The binder covered a patch on an N-acetylmuramoyl-L-alanine amidase from Thiotrichaceae, formed mainly by a loop and a neighbouring helical stretch. The loop presented a valine and a tyrosine between arginines, and the helical stretch offered prolines, a leucine and further arginines. All structures and binding effects here were computed rather than measured, and may be mistaken.

Target sequence: MRLWVLLFIVSFVTACSHTRPAGQSVSTPSQSQRQNLSAEVFIQAGHEGRSKGKLGARSVYGREINWTPIVADAATHYLRRAGISVIRANANWKPKTRTQLALFIHFDGIAGDPCRTGASIGYDDASDRPAAQAWKRLYSQYFHYRWRKDNFTKNLSQYYMFKRTHTRDAELVLELGAIGCPQQALWLRPRLQKIGQLVAYFAANRLGYYNRVPKPQM

Starting minibinder, 88 residues: MSEATRRRLRQLRAELAAIVRRAEALQRAASEAFDAIERALERSSSPEERRRLRRERDRVDAEAERVFEGIQQEYERVTQRIEAVLAR

Here is the predicted structure of the unmutated complex.
């Protein structure tokens, strides 16, 4: 009854299409690559690219490490279609960058009652606060579940990438909701691409590129 | 808005709440199964038994994800019906 209430299907495959053996020409950075460590927007998929260590939140509903790339890729797609340059990074990103805006995509999880967490925002400078408030106002039009205070943990106020991203507007950790809360997960999971479109809409408008990215319906 | 439309929306929202309760039940069942496997792993020093237990944990995880996919599809169907009523 317990274990066996869950039906019996084995389809959990890490189907990376193939281990491409092509990976090895570690190209030396060119002068243009060093100068191209700047763009208008920096977007990171939180936890992406890690095989051990901090792999992110997980629940029966999904894994943060699988959800963040979907959001980040959609955001990048809409920004690039709008003619806005984007550095799209995984969580192992090391180079310093200069952009107008930097956004780090995450989902939250806690022990105990997972519905006691939700969306939140991380930043380390008072100058980031207007952008954080703008994101909260925008996302709250769609996300009608729990919010936590800004910077409620050190992982938000002291996010490791803040020393690597230098921005003119803001750098924000975006916690998009609780992956372990059933009503949040049921809402989030089918909307990850639309949430990425919303992130792109936010970023474009922060940069003054109004009407370049369509606001999603979700 | 008509009273009939309000009754329809209340019914559809009650269906969503029931679907959420099914997701909660899945989470509890999966957590109980994971807890049982983790306790067995803590007691075991046999490499063969530990490998078997880890495979069972992977099976529970995969099955829970598959069941949730079905719950997710029902949730979206009812959500679309609510949106259709509201868009009239």
């Amino acid at each position: 009854m317990r274990l066996w209430v869950l039906l019996f299907i084995v389809s959990f495959v890490t189907a990376c299409s193939h281990t491409r053996p092509a990976g090895q020409s570690v190209s030396t950075p060119s002068q243009s690559q060093r100068q191209n460590l700047s763009a208008e927007v920096f977007i990171q998929a939180g936890h992406e690219g890690r095989s051990k260590g901090k792999l992110g939140a997980r629940s029966v509903y999904g894994r943060e490490i699988n959800w963040t790339p979907i959001v980040a890729d959609a955001a990048t797609h809409y920004l690039r279609r709008a003619g806005i340059s984007v550095i799209r990074a995984n969580a192992n990103w090391k180079p310093k960058t200069r952009t107008q805006l930097a956004l780090f995509i995450h989902f939250d999880g806690i022990a105990g009652d997972p519905c006691r967490t939700g969306a939140s925002i991380g930043y380390d400078d008072a100058s980031d606060r207007p952008a954080a408030q703008a994101w909260k106002r925008l996302y709250s039009q769609y996300f009608h579940y729990r919010w936590r205070k800004d910077n409620f943990t050190k992982n938000l106020s002291q996010y490791y990438m803040f020393k690597r991203t230098h921005t003119r507007d803001a750098e924000l950790v975006l916690e998009l909701g609780a992956i372990g809360c059933p009503q949040q997960a049921l809402w989030l999971r089918p909307r990850l691409q639309k949430i990425g479109q919303l992130v792109a809409y936010f970023a474009a408008n922060r940069l003054g590129y109004y009407n370049r990215v369509p606001k999603p319906q979700m | 808005m008509s009273e009939a439309t309000r009754r329809r929306l209340r019914q559809l929202r009650a269906e969503l709440a029931a679907i959420v309760r099914r997701a909660e039940a899945l989470q509890r069942a999966a957590s109980e199964a994971f807890d049982a496997i983790e306790r067995a792993l803590e007691r075991s020093s046999s490499p063969e038994e530990r490998r078997r237990l880890r495979r069972e944990r992977d099976r529970v995880d995969a099955e829970a994800e598959r069941v949730f996919e079905g719950i997710q599809q029902e949730y979206e169907r009812v959500t679309q019906r609510i949106e259709a009523v509201l868009a009239r």

At the start, the binder's first helix laid A23, L26, Q27 and A30 along target V60 and Y61, while V20 and E24 met target P182. On its second helix, F68, Q72 and Y75 gathered around target L186, and D61, E69 and E76 formed salt bridges with target arginines. Every swap below was in the binder, and each trial was compared with the incumbent, the best design up to that point.

Trial 1, E63A/E76D, was predicted to be neutral. Binder position 63 had no stable contact with the target as either residue. At the end of the second helix's contact face, the shorter D76 still rested against target P190 but lost the salt bridge to R191, which suggested that this bridge contributed little. The starting design remained the incumbent.

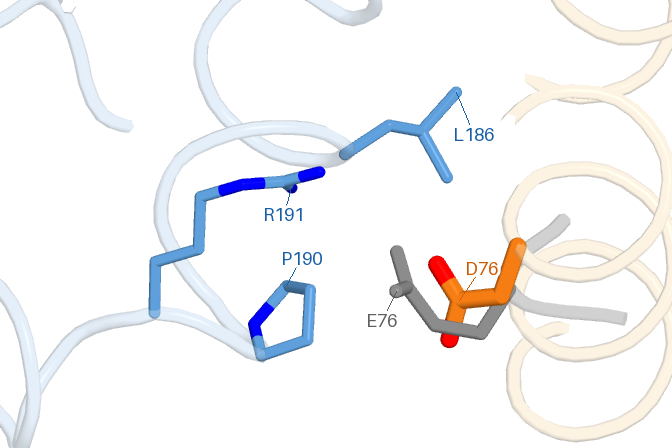
E76D beside target L186, P190 and R191, with the old side chain in gray, the new one in orange and target residues in blue. These views use one predicted model apiece and draw its polar contacts as dashes; the text goes by what most predictions agree on, which may be fewer bonds.

Trial 2, A30G, gave a predicted gain. Removing the methyl group left this first-helix position only grazing target V60, and the binder shifted. Binder A64 now met V60 and F68 reached target A185, while the L26 contact with V60, the Q27 hydrogen bond to target Y61 and the E69 bridge to target R189 were lost. Glycine usually costs helix stability, but here the extra room may have let the helices settle better around the valine. A30G was carried forward.

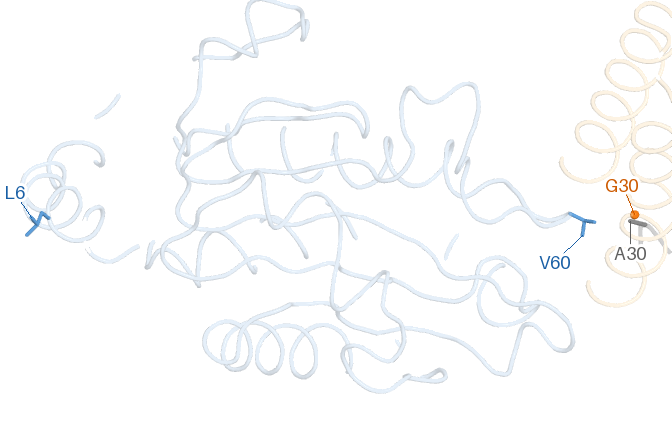
A30G, with target L6 and V60.

In trial 3, Q27L/F34N, predicted affinity decreased sharply. Binder Q27 had lain against target V60 and Y61 and hydrogen-bonded to the G180 backbone, while F34 had leaned on target R58. In the shifted complex, L27 lay against target N90, N92 and W93, and N34 only brushed S51. Leucine could not supply the hydrogen bond and asparagine lacked the ring, so either swap could have been responsible.

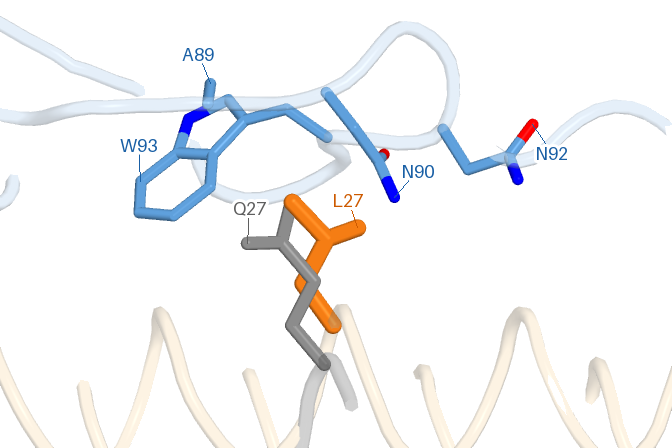
Q27L near target A89, N90, N92 and W93, with the old binder laid onto the new pose.

Trial 4, Q27M/S31P, was strongly disfavored by the calculation. The binder could no longer be placed reliably. Methionine removed the amide that bonded to target G180, and proline, replacing a serine at the fringe of target V60, probably distorted the first helix. The two effects could not be separated.

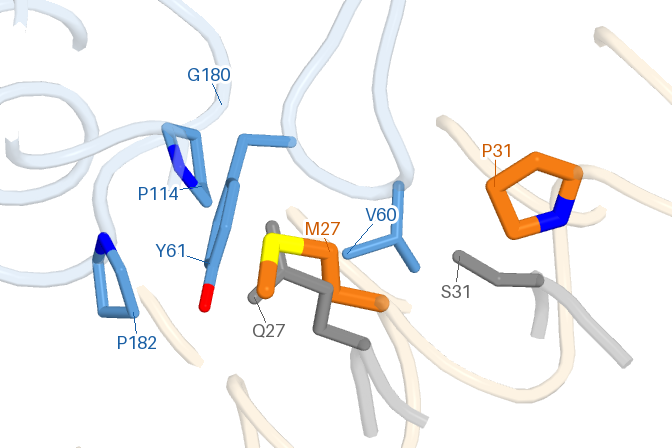
Q27M/S31P, with target V60, Y61, P114, G180 and P182.

Trial 5, F34M, was predicted to bind worse. The binder's phenylalanine had rested against target R58, which methionine hardly reached. A flat aromatic face can pair well with an arginine, and the flexible thioether was presumably a poorer partner.

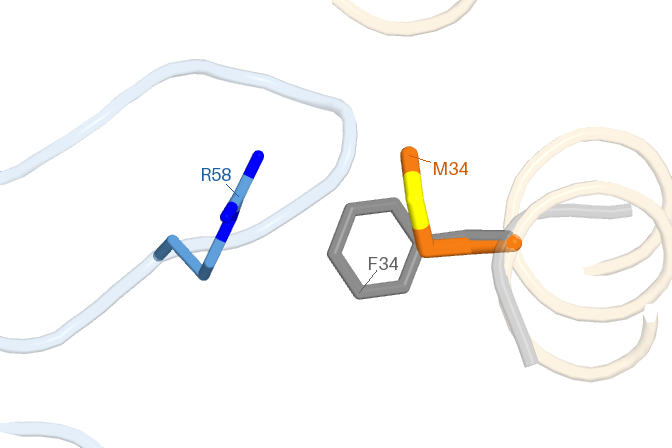
F34M beside target R58.

Trial 6, A23L/F68Y, brought a large predicted loss. No dependable placement emerged. Binder A23 had sat against target Y61 and hydrogen-bonded to it through its backbone, while F68 had lain among target Y61, A185, L186 and R189. Both swaps added bulk in the middle of the interface, so crowding was plausible, though this trial could not say where.

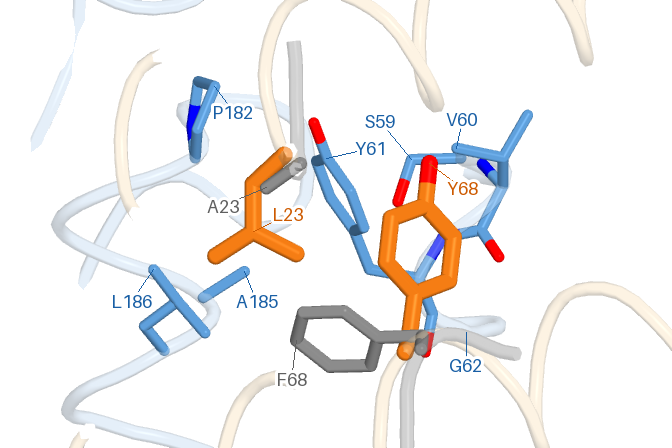
A23L/F68Y laid onto the earlier design's pose, with target S59, V60, Y61, G62, P182, A185 and L186.

Trial 7, A64K/Y75L, was predicted to be strongly deleterious. On the second helix, A64 had touched target V60 and Y75 had covered target L186. The variant bound in a different orientation in the model, with K64 making no lasting contact and L75 skimming target P95, K96 and T97. A long cation may have fitted poorly beside the arginine-flanked loop, or leucine may have covered too little of L186.

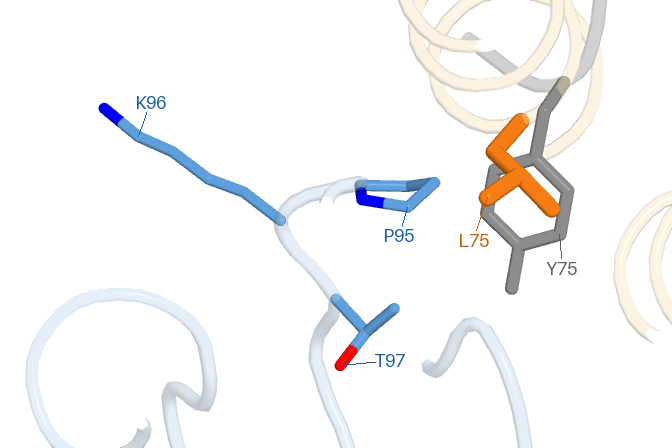
Y75L near target P95, K96 and T97, with the old binder laid onto the new pose.

With A23M in trial 8, predicted affinity decreased. Methionine kept the backbone hydrogen bond and the contact with target Y61, and also reached P182 and L186. However, the binder shifted, bringing its L26 against target Y61 and pulling E24 off P182. The larger side chain touched more of the target but apparently disturbed a close approach that alanine allowed.

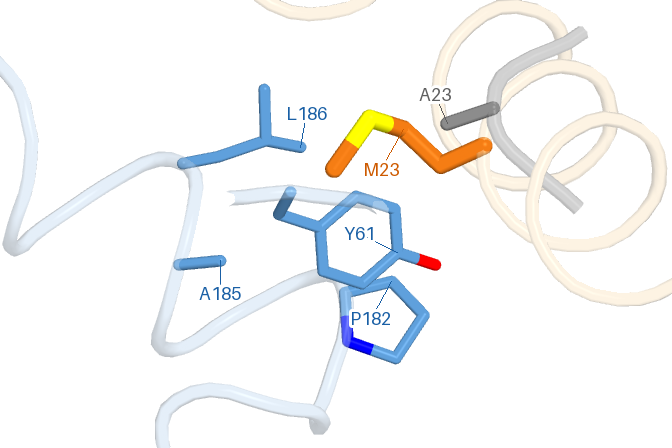
A23M with target Y61, P182, A185 and L186, the old binder laid onto the new pose.

Trial 9, E65Q/F68Y, was predicted to bind much worse. Binder Q65 exchanged the glutamate's contact with target G62 for a hydrogen bond to the V60 backbone. Y68 stayed against target Y61, L186 and R189 and bonded to the A185 backbone, and binder Q27 and Q72 gained hydrogen bonds too. These contacts did not explain the loss, although burying a hydroxyl or removing a negative charge near arginines could have carried a cost.

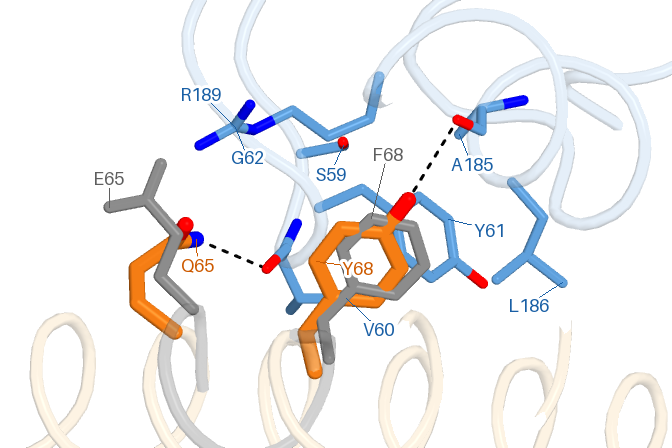
E65Q/F68Y, with target S59, V60, Y61, G62, A185, L186 and R189.

The calculation strongly disfavored trial 10, A23P. It found no trustworthy arrangement for the complex. Proline lacks the backbone NH needed within a helix and tends to kink it, and here it probably deformed the very stretch of backbone that had hydrogen-bonded to target Y61.

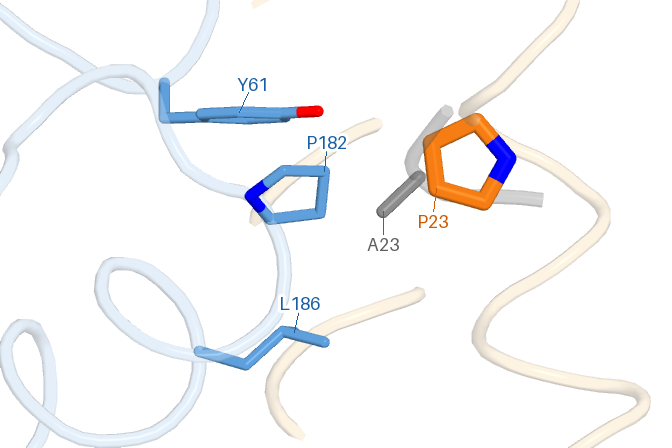
A23P laid onto the earlier design's pose, with target Y61, P182 and L186.

Trial 11, Q27V/G30I, produced a large predicted loss. The binder took up a different position, with V27 against target N90, N92 and W93 and I30 in no consistent contact. Valine could not bond to target G180, and isoleucine put bulk where glycine had left room for target V60. Both are also branched near the backbone, which is awkward in a helix, and neither could be blamed alone.

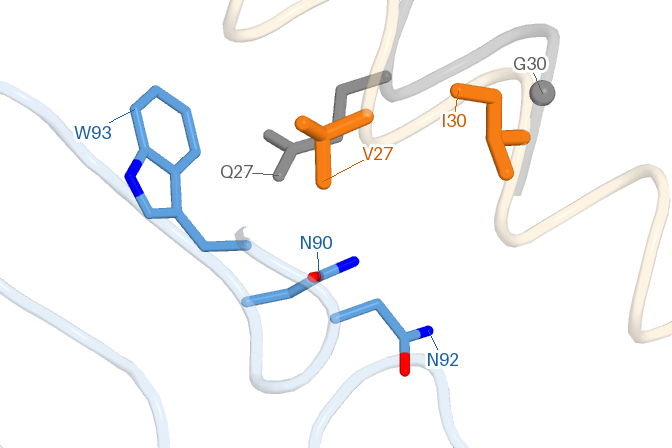
Q27V/G30I near target N90, N92 and W93, with the old binder laid onto the new pose.

Trial 12, D61Y/E76W, was predicted to be beneficial. The binder's new Y61 gave up salt bridges with target R58 and R63 to lie against R58 and S59. At the other end of the interface, W76 traded the bridge to target R191 for close contact with both P190 and R191. Binder V20 and A23 also gained target L186 and Q27 gained P182, while F34 left R58 and Q72 left L186. Broad rings may have covered these arginine and proline surfaces more profitably than solvent-exposed ion pairs did. The credit belonged to the pair, and both swaps joined A30G in the incumbent.

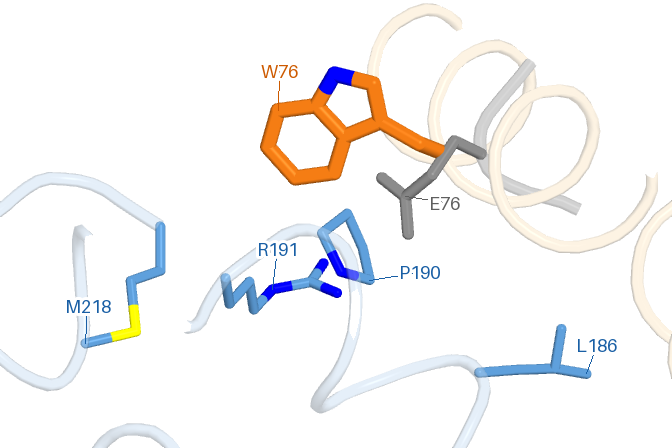
E76W, with target L186, P190, R191 and M218.

For trial 13, E65D, predicted affinity fell steeply. Binder E65 had touched target G62 and made a backbone-to-backbone hydrogen bond with V60, whereas D65 only grazed V60. Binder L26 regained V60, but D58 lost its bridge to target R58 and binder Y61 left target S59. Since the charge was unchanged, aspartate's shorter reach or weaker helix preference seemed the likelier cause.

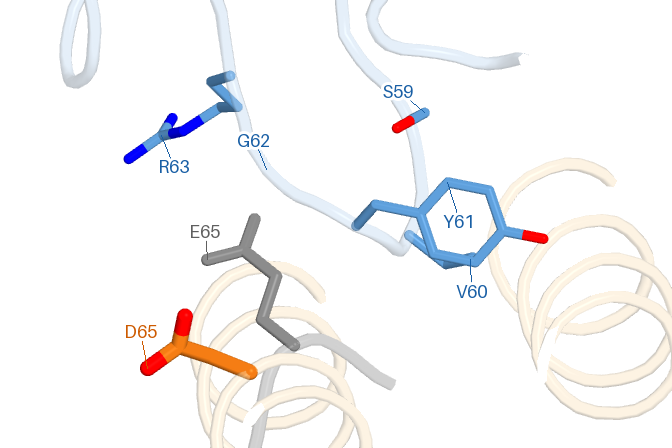
E65D, with target S59, V60, Y61, G62 and R63.

Trial 14, E24Q/Q27R, left predicted affinity about the same. Binder Q24 met target P182 just as glutamate had. R27 kept target V60 and reached P114, but lost P182 and the hydrogen bond to G180, while binder E65 gained a bridge to target R58. The G180 bond therefore looked dispensable, at least when other contacts could compensate. Neither swap was kept.

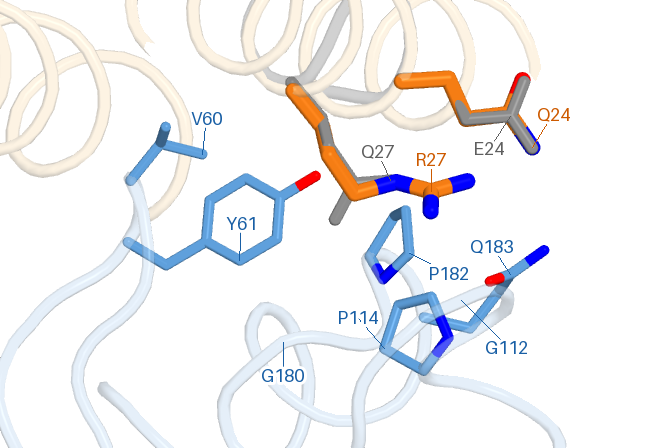
E24Q/Q27R, with target V60, Y61, G112, P114, G180, P182 and Q183.

Trial 15, I19T, was neutral in the calculation. Both residues made only glancing contact with target L186, although the binder shifted and its E24 gained a hydrogen bond to target Q183. This peripheral position on the first helix appeared to tolerate a smaller, polar side chain. The incumbent was unchanged.

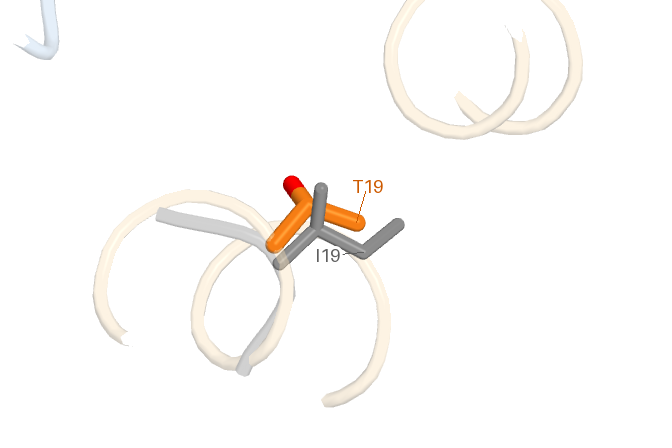
I19T, with the old binder laid onto the new pose and no target residue close enough to be drawn.

Trial 16, L26A, was predicted to be highly deleterious. The variant had no reliable placement, even though the leucine had only brushed target V60 and Y61. Such light contact did not account for the result. L26 may instead have supported the packing between the binder's own helices.

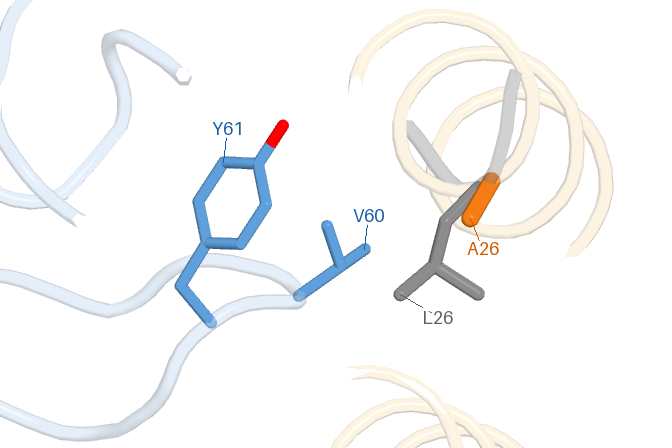
L26A, with target V60 and Y61.

Trial 17, F68Y, was predicted to bind far worse. Phenylalanine had nestled among target Y61, A185, L186 and R189, and with tyrosine the model could not settle on a complex. The added hydroxyl probably suited this largely nonpolar site poorly. Although the incumbent had since changed, this result suggested that F68Y could have been enough to cause the losses in trials 6 and 9.

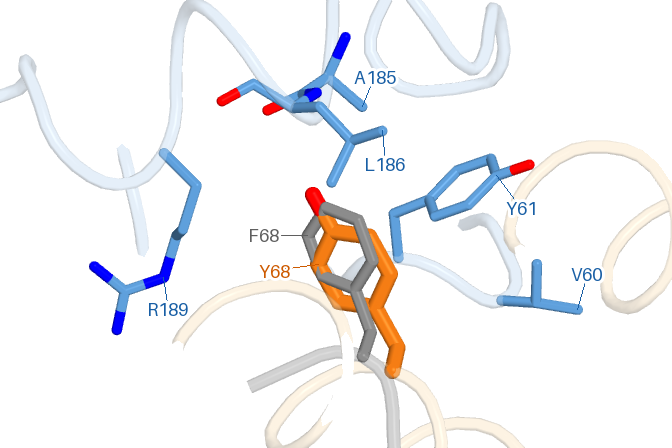
F68Y, with target V60, Y61, A185, L186 and R189.

Trial 18, Y61D/W76D, gave a predicted loss. Binder D61 recovered its bridges to target R58 and R63, while D76 scarcely reached target P190. The binder shifted, restoring the contacts of F34 with target R58 and Q72 with target L186, but giving up those that V20, A23 and Q27 had gained in trial 12. The aromatic pair again did better than acids, without revealing which ring mattered more.

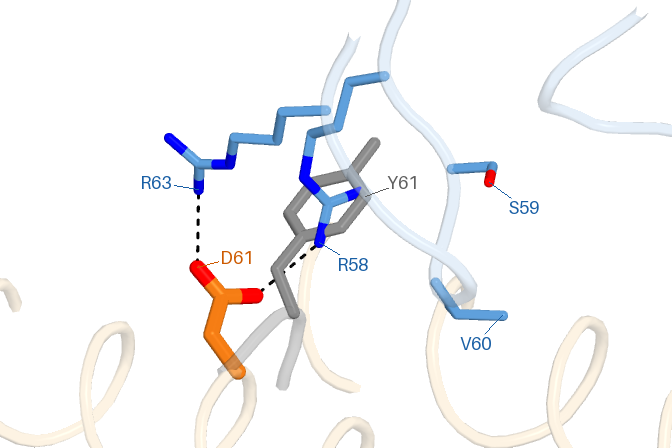
Y61D, with target R58, S59, V60 and R63.

The best design overall was that of trial 12, carrying A30G/D61Y/E76W. It was predicted to bind far better than the starting design, and its interface was modelled with confidence.

Final sequence: MSEATRRRLRQLRAELAAIVRRAEALQRAGSEAFDAIERALERSSSPEERRRLRRERDRVYAEAERVFEGIQQEYWRVTQRIEAVLAR

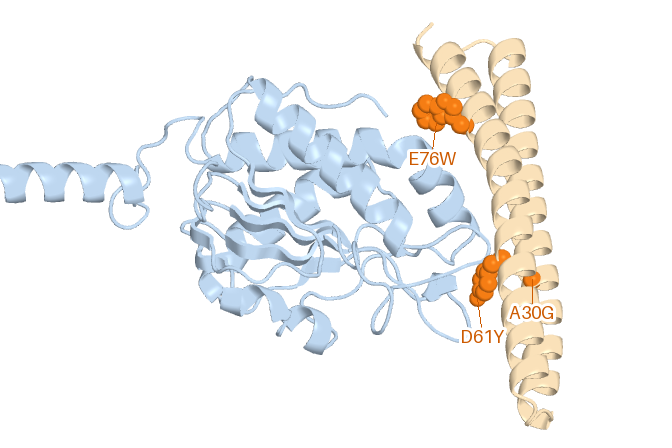
The final complex, with the target in pale blue, the binder in pale orange and side chains that differ from the start as orange spheres.

Against this target, the predictions favored a close fit around V60, Y61 and L186. On the binder, that meant phenylalanine at 68, alanine at 23 and glycine at 30, with leucine retained at 26 and glutamate at 65. Phenylalanine at 34 outperformed methionine. At the ends of the interface, tyrosine at 61 and tryptophan at 76 were favored together over acids, covering target R58 and S59 on one side and P190 and R191 on the other. Binder D58 and E69 still supplied salt bridges to target R58 and R189.

Evidence from paired swaps was less certain, but pointed to a long polar residue, glutamine or arginine, at binder position 27, and to keeping A64 and Y75. Binder positions 19, 24 and 63 appeared tolerant of the swaps tried. The calculation disfavored a hydroxyl on the ring at 68, extra bulk at 23, shortening at 26 or 65, and variants with proline in the first helix or a nonpolar residue at 27. Added hydrogen bonds or restored salt bridges did not by themselves ensure a predicted gain.